Client: My target is subunit IIA of a PTS lactose/cellobiose transporter from Lactobacillales: MGEKVNEEQEKLNRDDLNEISMQVILHAGNAREQLLNILDKLADPVFDQATIEADFNKAKKELNEAHSKQTAMIQKEAEGEFIPYSVLFVHSQDTLMTIQSELLMTEKMIKIVRSLRNG

My starting binder is an antibody Fv: VH: QVQLVQSGAEVKKPGASVKVSCKASGYTSTNFVMNWMRQAPGQGLEWMGWILSYIGLTTYADKFQGRVTFTLDTSISTAYMELSRLRSDDTAVYYCARVEATEDGSGLHYWGQGTLVTVSS VL: DVVMTQSPLSLPVTLGQPASISCRSSQSLFNSFLGNLLHWYLQKPGQSPQLLIYLASNRASGVPDRFSGSGSGTDFTLKISRVEAEDVGVYYCMQDKRTPYTFGQGTKLEIK

Predicted structure:
């Protein structure tokens, strides 16, 4: 990252929000791909626990990137900035939260599979 | 990592249409933004629009609105750009380029090799 | 539309000497969530453009550290600390803050 400071030089408009929304969708989608790969691997009778954990951490990192943009937006609105309405932005937030739920479910499935194989 | 391979050069008459393909090879994700640019001979780069694979949402530069269509066939990892009612000033090299979510911002990390479309009578 | 103005348009440089390219936009390219939405590309002779610098100052993967970018808002600069033969080509700045996305006119770098 360069030294460029985040400065508020103009109000957000719909194009700004759409650019943010595309980044949220891209990061969340990358996480989903990792989660689906994990689930496929869990179905295999032989899997490497270290590989599963590494893949899950990648998915978590991607979702954290998407959440950071959501959190920053919420913070700006709480500070009094007007956030314009954008259907794409709303949809990006729905996408993020859906995939967050998939992350939680995948984490639980990893634990369940481990428990069943040990029991 | 991602490599974009475009369809071959085309020669067209004025009034015709052309459809350029852009196939992703290597790691293939169904979650991307594909941009299309063109470059007339001896000229700079001109953005034509993008397609967001997530829902097929398109944005076209006003100059091309009504003449250009972007589509995707995710089953073969291929994006298409179709430009209709061709004119001689549509002669250019057409590029696909794709944003990856590994960076903040929308820098175009991967570019196709370009497709020359020549419009002449 | 956001107009991107590069200078110089032609840049003959002696091997091993520094080079500097300016890009000015007609509107601020700052996005408070994403940073400065300004990117630099090099198109070598006969090739597709390749990304050099993204978000004004970050080097893309594989780009030598002799390339650096700086600037914010409306004024941006690409610098090459020591020009090598492989740096020949046309350099473009590009903004993706406002549709339509727009490129500068290009700066042709040549070895004299």
């Amino acid at each position: 990252m360069g030294e460029k400071v985040n400065e508020e030089q103009e109000k957000l408009n719909r194009d700004d929000l759409n650019e943010i929304s595309m980044q949220v969708i891209l990061h969340a989608g990358n996480a989903r791909e990792q989660l689906l790969n994990i689930l496929d691997k869990l179905a295999d009778p032989v899997f490497d626990q270290a590989t599963i954990e590494a893949d899950f951490n990648k998915a978590k990192k991607e979702l954290n990137e998407a959440h950071s943009k959501q959190t920053a937006m919420i913070q700006k609105e709480a500070e009094g900035e007007f956030i314009p309405y954008s259907v794409l932005f709303v949809h990006s937030q729905d996408t993020l939260m859906t995939i967050q739920s998939e992350l939680l479910m995948t984490e639980k499935m990893i634990k369940i599979v481990r428990s069943l194989r040990n029991g | 990592q991602v490599q974009l391979v475009q369809s071959g050069a085309e020669v067209k008459k004025p009034g015709a249409s052309v459809k350029v393909s852009c196939k992703a090879s290597g790691y293939t994700s169904t979650n991307f933004v594909m941009n299309w640019m063109r470059q007339a001979p001896g000229q700079g780069l001109e953005w034509m629009g993008w397609i967001l694979s997530y829902i097929g949402l398109t944005t076209y530069a006003d100059k091309f609105q009504g003449r250009v269509t972007f589509t995707l066939d995710t089953s073969i990892s291929t994006a298409y750009m179709e430009l209709s009612r061709l004119r001689s000033d549509d002669t250019a090299v057409y590029y696909c380029a794709r944003v990856e979510a590994t960076e903040d911002g929308s820098g175009l990390h991967y570019w196709g090799q370009g497709t020359l479309v020549t419009v002449s009578s | 539309d956001v107009v991107m103005t590069q200078s110089p348009l032609s840049l003959p440089v002696t091997l091993g000497q520094p080079a500097s390219i300016s890009c000015r936009s007609s509107q601020s390219l700052f996005n408070s969530f994403l940073g400065n939405l300004l990117h630099w590309y090099l198109q070598k002779p006969g090739q597709s453009p390749q990304l050099l610098i993204y978000l004004a100052s970050n080097r893309a993967s594989g780009v030598p550290d002799r390339f650096s970018g700086s600037g914010s808002g409306t004024d941006f600069t690409l610098k090459i600390s020591r020009v090598e033969a492989e740096d020949v080509g046309v350099y473009y700045c590009m903004q993706d803050k406002r549709t339509p996305y727009t490129f500068g006119q290009g700066t042709k770098l040549e070895i004299k």

Where does it sit?

Consultant: Mostly on helices. The heavy chain covers target Met22 to Glu33 and Leu88 to Thr95, while the light chain meets the acidic stretch from target Glu10 to Glu19 and a patch around Ile20 and Met73. Numbering is sequential along each chain; I mark binder residues heavy or light, and the rest are the target's. All structures and outcomes here are computed predictions, so real binding may differ.

Client: For the first round, tighter or looser binding after light Ser28Asn?

Consultant: Neither, really, as predicted. This CDR-L1 serine only grazes target Glu10, and asparagine just brushes Asn6 and Glu10. Despite some new contacts elsewhere, the starting design remains our template, the best so far.

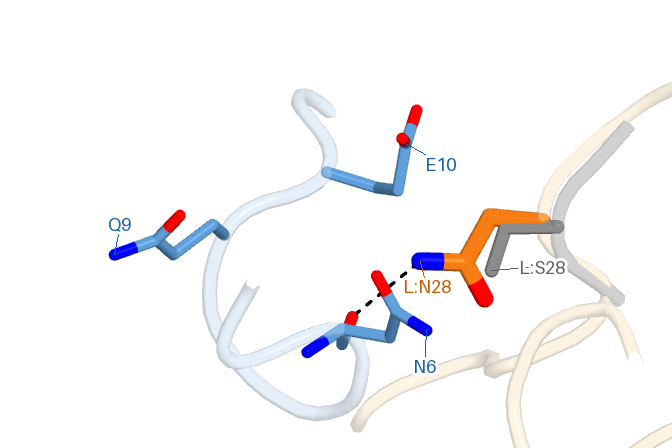
Light Ser28Asn, with the old side chain gray, the new one orange, and target Asn6, Gln9 and Glu10 blue. The close-ups each come from a single predicted structure, whose polar contacts are dashed; the text goes by what most predictions agree on, which may be fewer bonds.

Client: Compared with the template, does light Ser57Gln/Arg98Tyr improve binding?

Consultant: No, predicted binding declines, and the pair is dropped. Light Ser57 in CDR-L2 has no stable contact, whereas light Arg98 in CDR-L3 forms salt bridges with target Glu10 and Asp16 and a hydrogen bond to Asn13. The variant cannot be placed reliably on the target, so its contacts are unknown and neither substitution takes the blame alone.

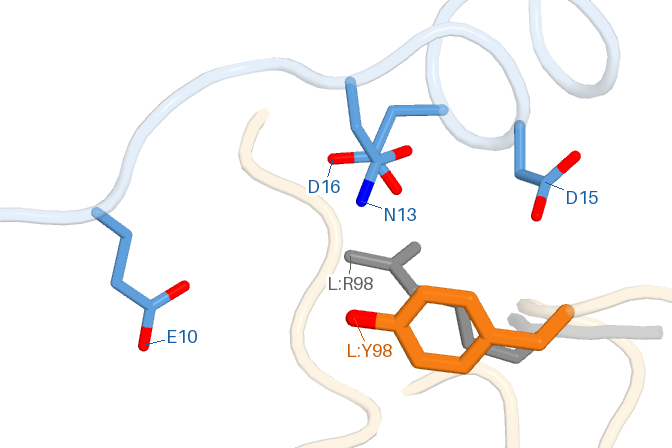
Light Arg98Tyr with target Glu10, Asn13, Asp15 and Asp16.

Client: Would swapping the template for light Phe30Leu/Thr99Ser improve our hit?

Consultant: No, it models as a lateral change. Light position 30 loses a faint touch on target Gln9, and light Ser99 gains a backbone hydrogen bond to Asp15. Some heavy-chain contacts disappear, perhaps offsetting that gain. The template stays.

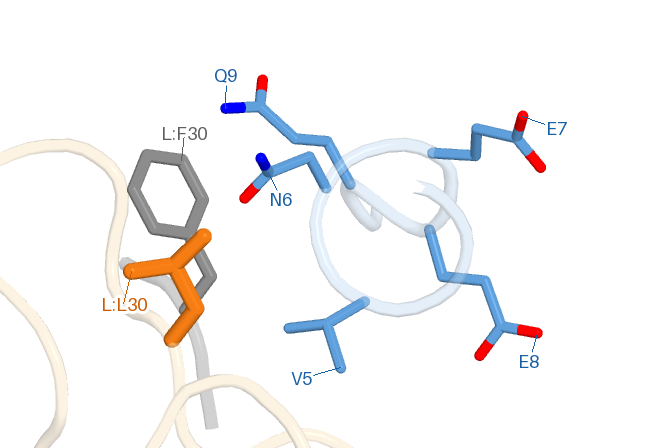
Light Phe30Leu beside target Val5 through Gln9.

Client: Explain briefly how heavy Asn31Trp/light Lys97Asn changes binding.

Consultant: It leaves predicted binding as is. In CDR-H1, heavy Asn31 hydrogen-bonds to the backbone of target Ile25 and Leu26; tryptophan trades those bonds for broader packing that reaches Arg32, Glu33 and Thr95. Light position 97 loses its salt bridge to Glu10. The effects may cancel, and neither substitution is kept.

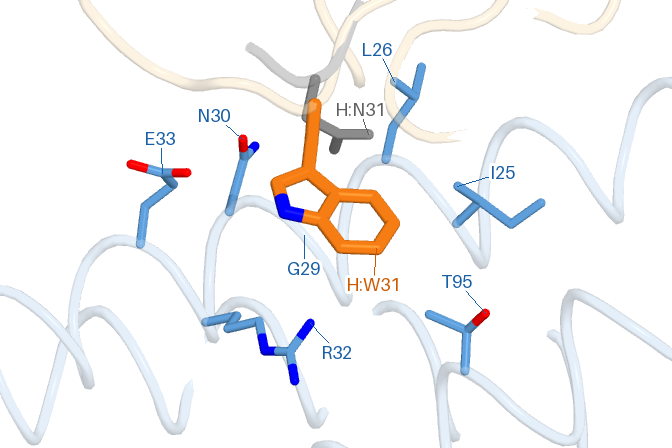
Heavy Asn31Trp with target residues including Ile25, Leu26, Arg32 and Glu33.

Client: Tighter or looser after heavy Tyr54Asp?

Consultant: Tighter, by prediction, and this becomes the template. The CDR-H2 tyrosine lies against target Ile25, His91 and Thr95, hydrogen-bonding to Thr95. Aspartate still touches Ile25 and His91 but bonds to His91 instead. A carboxylate is a good partner for histidine, which may matter more here than a ring's bulk.

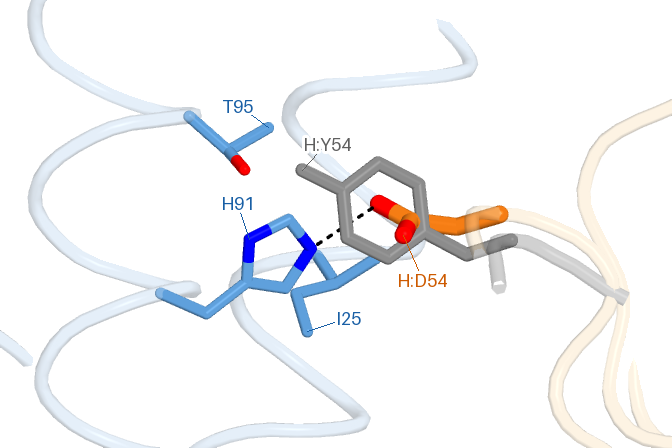
Heavy Tyr54Asp with target Ile25, His91 and Thr95.

Client: Does light Arg98Lys bind better than this template?

Consultant: No, modelled binding is on a par, so arginine stays. Lysine still rests on target Asp15 but loses the links to Asn13 and Asp16. Neighbouring light Lys97 picks up a salt bridge to Asp16, which may compensate.

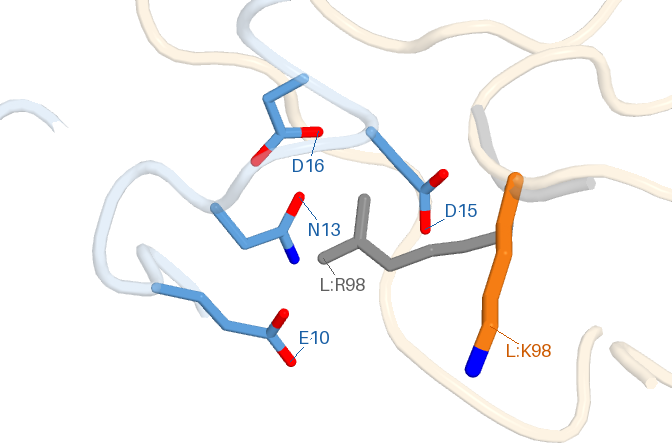
Light Arg98Lys with target Glu10, Asn13, Asp15 and Asp16.

Client: Would moving to heavy Ala101Ile/light Thr99Arg improve our hit?

Consultant: No, the prediction is a sideways step, and the template holds. In CDR-H3, isoleucine extends alanine's packing on target Leu26 and His27 to Gln23, but the backbone hydrogen bond to Asn30 goes. Light Arg99 replaces threonine's hydrogen bonds to Asp15 with a salt bridge. Both look like exchanges of one contact for another.

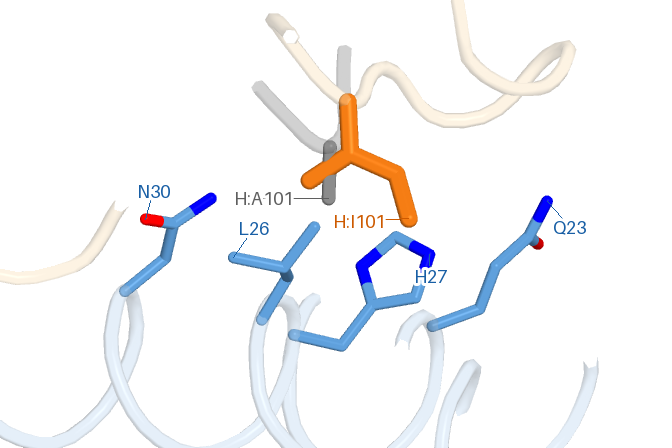
Heavy Ala101Ile with target Gln23, Leu26, His27 and Asn30.

Client: What does heavy Phe32Leu/light Asn31Phe do?

Consultant: It erodes predicted binding and is set aside. Heavy position 32 only skims target Leu26 either way. Light Phe31 presses against Leu12, Asp16 and Ile20, where asparagine makes little contact, but heavy Thr30 loses its hydrogen bonds to Glu33, and heavy Asn31 its bond to Leu26. Heavy Phe32 may support the shape of CDR-H1, though this round cannot separate the two substitutions.

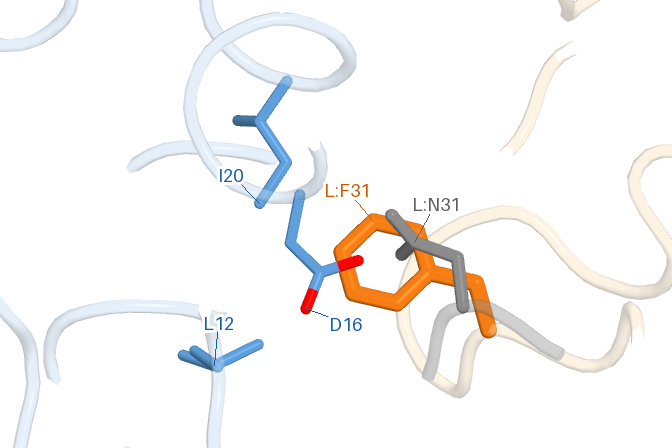
Light Asn31Phe with target Leu12, Asp16 and Ile20.

Client: Is binding tighter or looser with heavy Asn31Tyr?

Consultant: Tighter in the model, so it joins the template. Tyrosine gives up asparagine's hydrogen bonds to the target backbone, keeps the packing on Leu26 and Gly29, and adds contact with Glu33 and a hydrogen bond to Arg32. The earlier tryptophan reaches Arg32 without that bond, so the hydroxyl may matter, although tryptophan's partner substitution clouds the comparison.

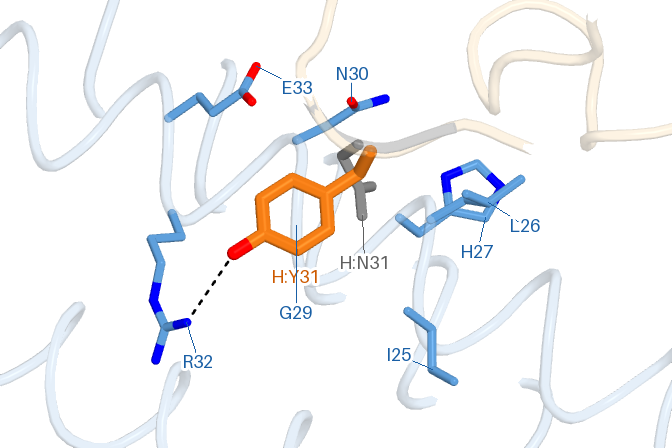
Heavy Asn31Tyr with target residues including Leu26, Gly29, Arg32 and Glu33.

Client: Against the template, is binding improved by heavy Ala101Val/light Arg98Thr?

Consultant: No, it is expected to be comparable, and neither is carried forward. Valine adds packing on target Gln23, while threonine loses the Asp16 salt bridge and hardly reaches Asp15. Either the effects balance, or that salt bridge contributes little.

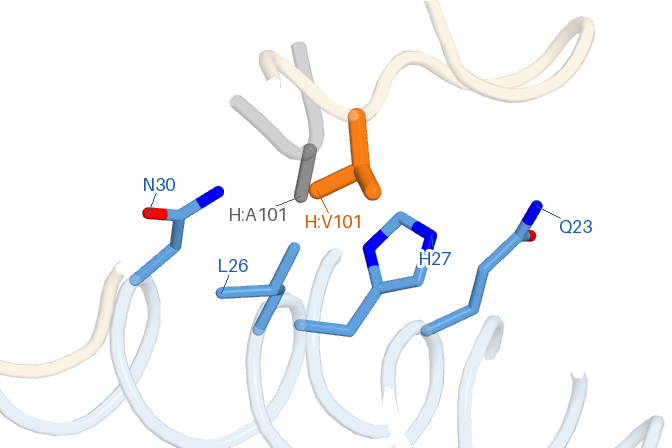
Heavy Ala101Val with target Gln23, Leu26, His27 and Asn30.

Client: Would trading the template for heavy Val99Leu/Ser106Val give a better hit?

Consultant: Yes, a predicted improvement, and both enter the template. The old CDR-H3 residues scarcely reach the target helix. Leucine now packs against Leu26, and valine against Gln23 and His27, while heavy Ala101 makes a backbone hydrogen bond to Asn30. Extra nonpolar bulk probably closes gaps, but the credit belongs to the pair.

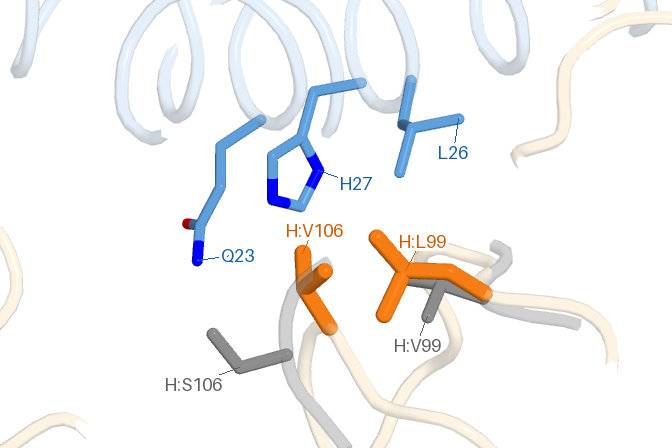
Heavy Val99Leu/Ser106Val with target Gln23, Leu26 and His27, the old binder laid onto the new pose.

Client: Briefly, how does light Phe33Val/Asp96Asn change binding?

Consultant: It boosts computed binding, and the template takes both. In CDR-L1, valine keeps phenylalanine's contacts with target Ile20, Ala72, Met73 and Lys76, exchanging Leu12 for Lys69. In CDR-L3, light Asp96 sits near the likewise negative Glu19, whereas neutral asparagine hydrogen-bonds to it. Light Ser32 also gains a bond to Lys76, and light Lys97 a salt bridge to Asp16. Relief of repulsion is a plausible cause, though neither substitution is tested alone.

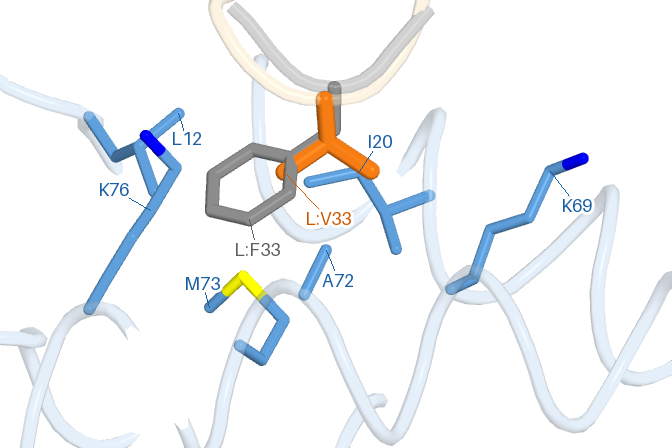
Light Phe33Val with target Leu12, Ile20, Lys69, Ala72, Met73 and Lys76.

Client: Tighter or looser after light Thr99Ser by itself?

Consultant: Neither, according to the prediction, so threonine stays. Serine loses the side-chain hydrogen bond and packing on target Asp15 but keeps the backbone bond, suggesting that those side-chain contacts add little.

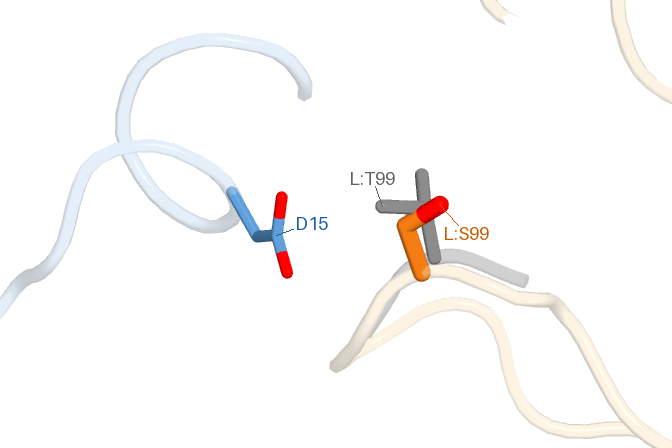
Light Thr99Ser with target Asp15.

Client: Does the heavy Trp50Tyr version improve on the template?

Consultant: No, predicted binding is level, and tryptophan remains. Either ring at this CDR-H2 position rests on target Met22, so the smaller aromatic seems sufficient.

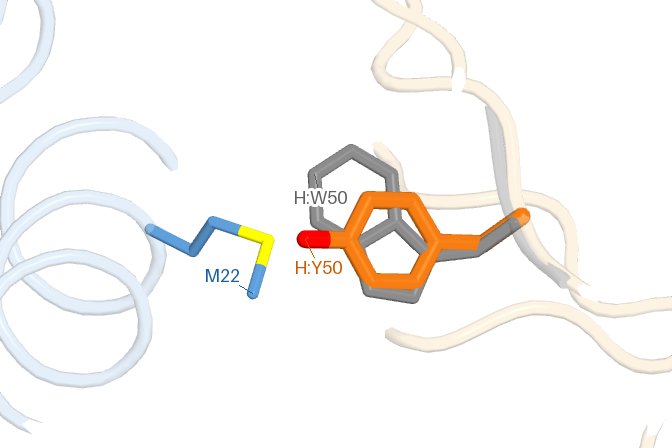
Heavy Trp50Tyr with target Met22.

Client: Would adding light Ser28Asn to the present template improve our hit?

Consultant: No, it is again a lateral change in the model, and is left out. Serine grazes target Glu10 and asparagine finds no lasting contact, consistent with a position at the rim.

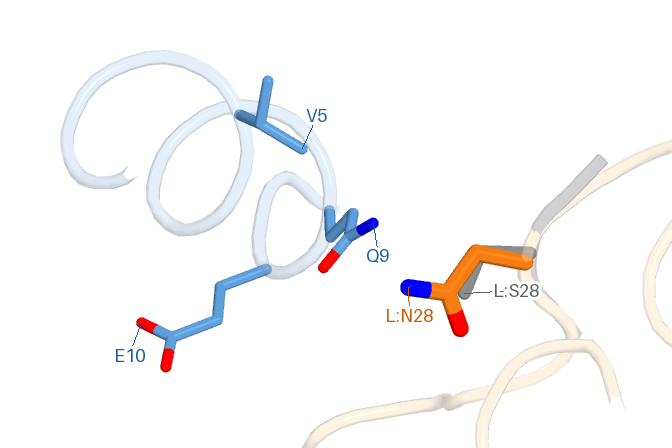
Light Ser28Asn with target Val5, Gln9 and Glu10.

Client: Which design comes out best overall?

Consultant: The one carrying heavy Asn31Tyr/Tyr54Asp/Val99Leu/Ser106Val and light Phe33Val/Asp96Asn, predicted to bind far better than the start: VH: QVQLVQSGAEVKKPGASVKVSCKASGYTSTYFVMNWMRQAPGQGLEWMGWILSDIGLTTYADKFQGRVTFTLDTSISTAYMELSRLRSDDTAVYYCARLEATEDGVGLHYWGQGTLVTVSS VL: DVVMTQSPLSLPVTLGQPASISCRSSQSLFNSVLGNLLHWYLQKPGQSPQLLIYLASNRASGVPDRFSGSGSGTDFTLKISRVEAEDVGVYYCMQNKRTPYTFGQGTKLEIK

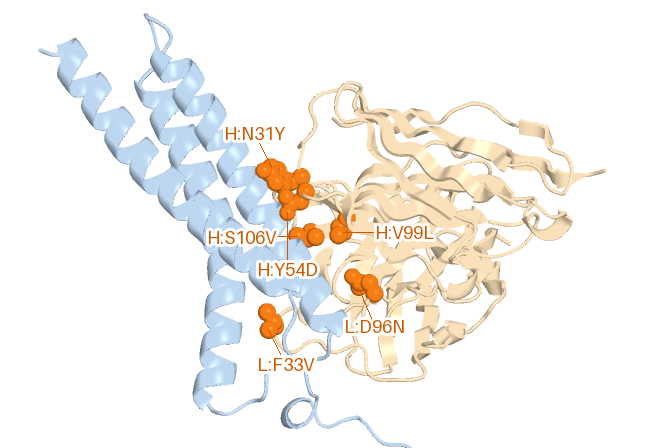
The final complex, with the target pale blue, the binder pale orange and side chains that differ from the start as orange spheres.

Client: So what does this target want from a binder?

Consultant: On the heavy chain, the predictions favor well-placed polar partners: tyrosine at heavy 31 for target Arg32, and aspartate at heavy 54 for His91, each supported by a single substitution. They also favor the aliphatic pair heavy Leu99 and Val106 against target Gln23, Leu26 and His27. Either tryptophan or tyrosine at heavy 50 covers Met22.

On the light chain, they favor a compact valine at light 33, on the patch around target Ile20 and Met73, together with a neutral hydrogen-bonding residue at light 96 facing Glu19. Light Lys97 and Arg98 complement the acidic stretch, although each is replaced in some variant without a net predicted loss. The substitutions tried at light 28, 30 and 99 and heavy 101 bring no clear gain.

The predictions argue against a negative charge beside target Glu19, and against the pairs light Ser57Gln/Arg98Tyr and heavy Phe32Leu/light Asn31Phe. Added packing appears most useful when the hydrogen bonds between CDR-H1 and target Glu33 survive it.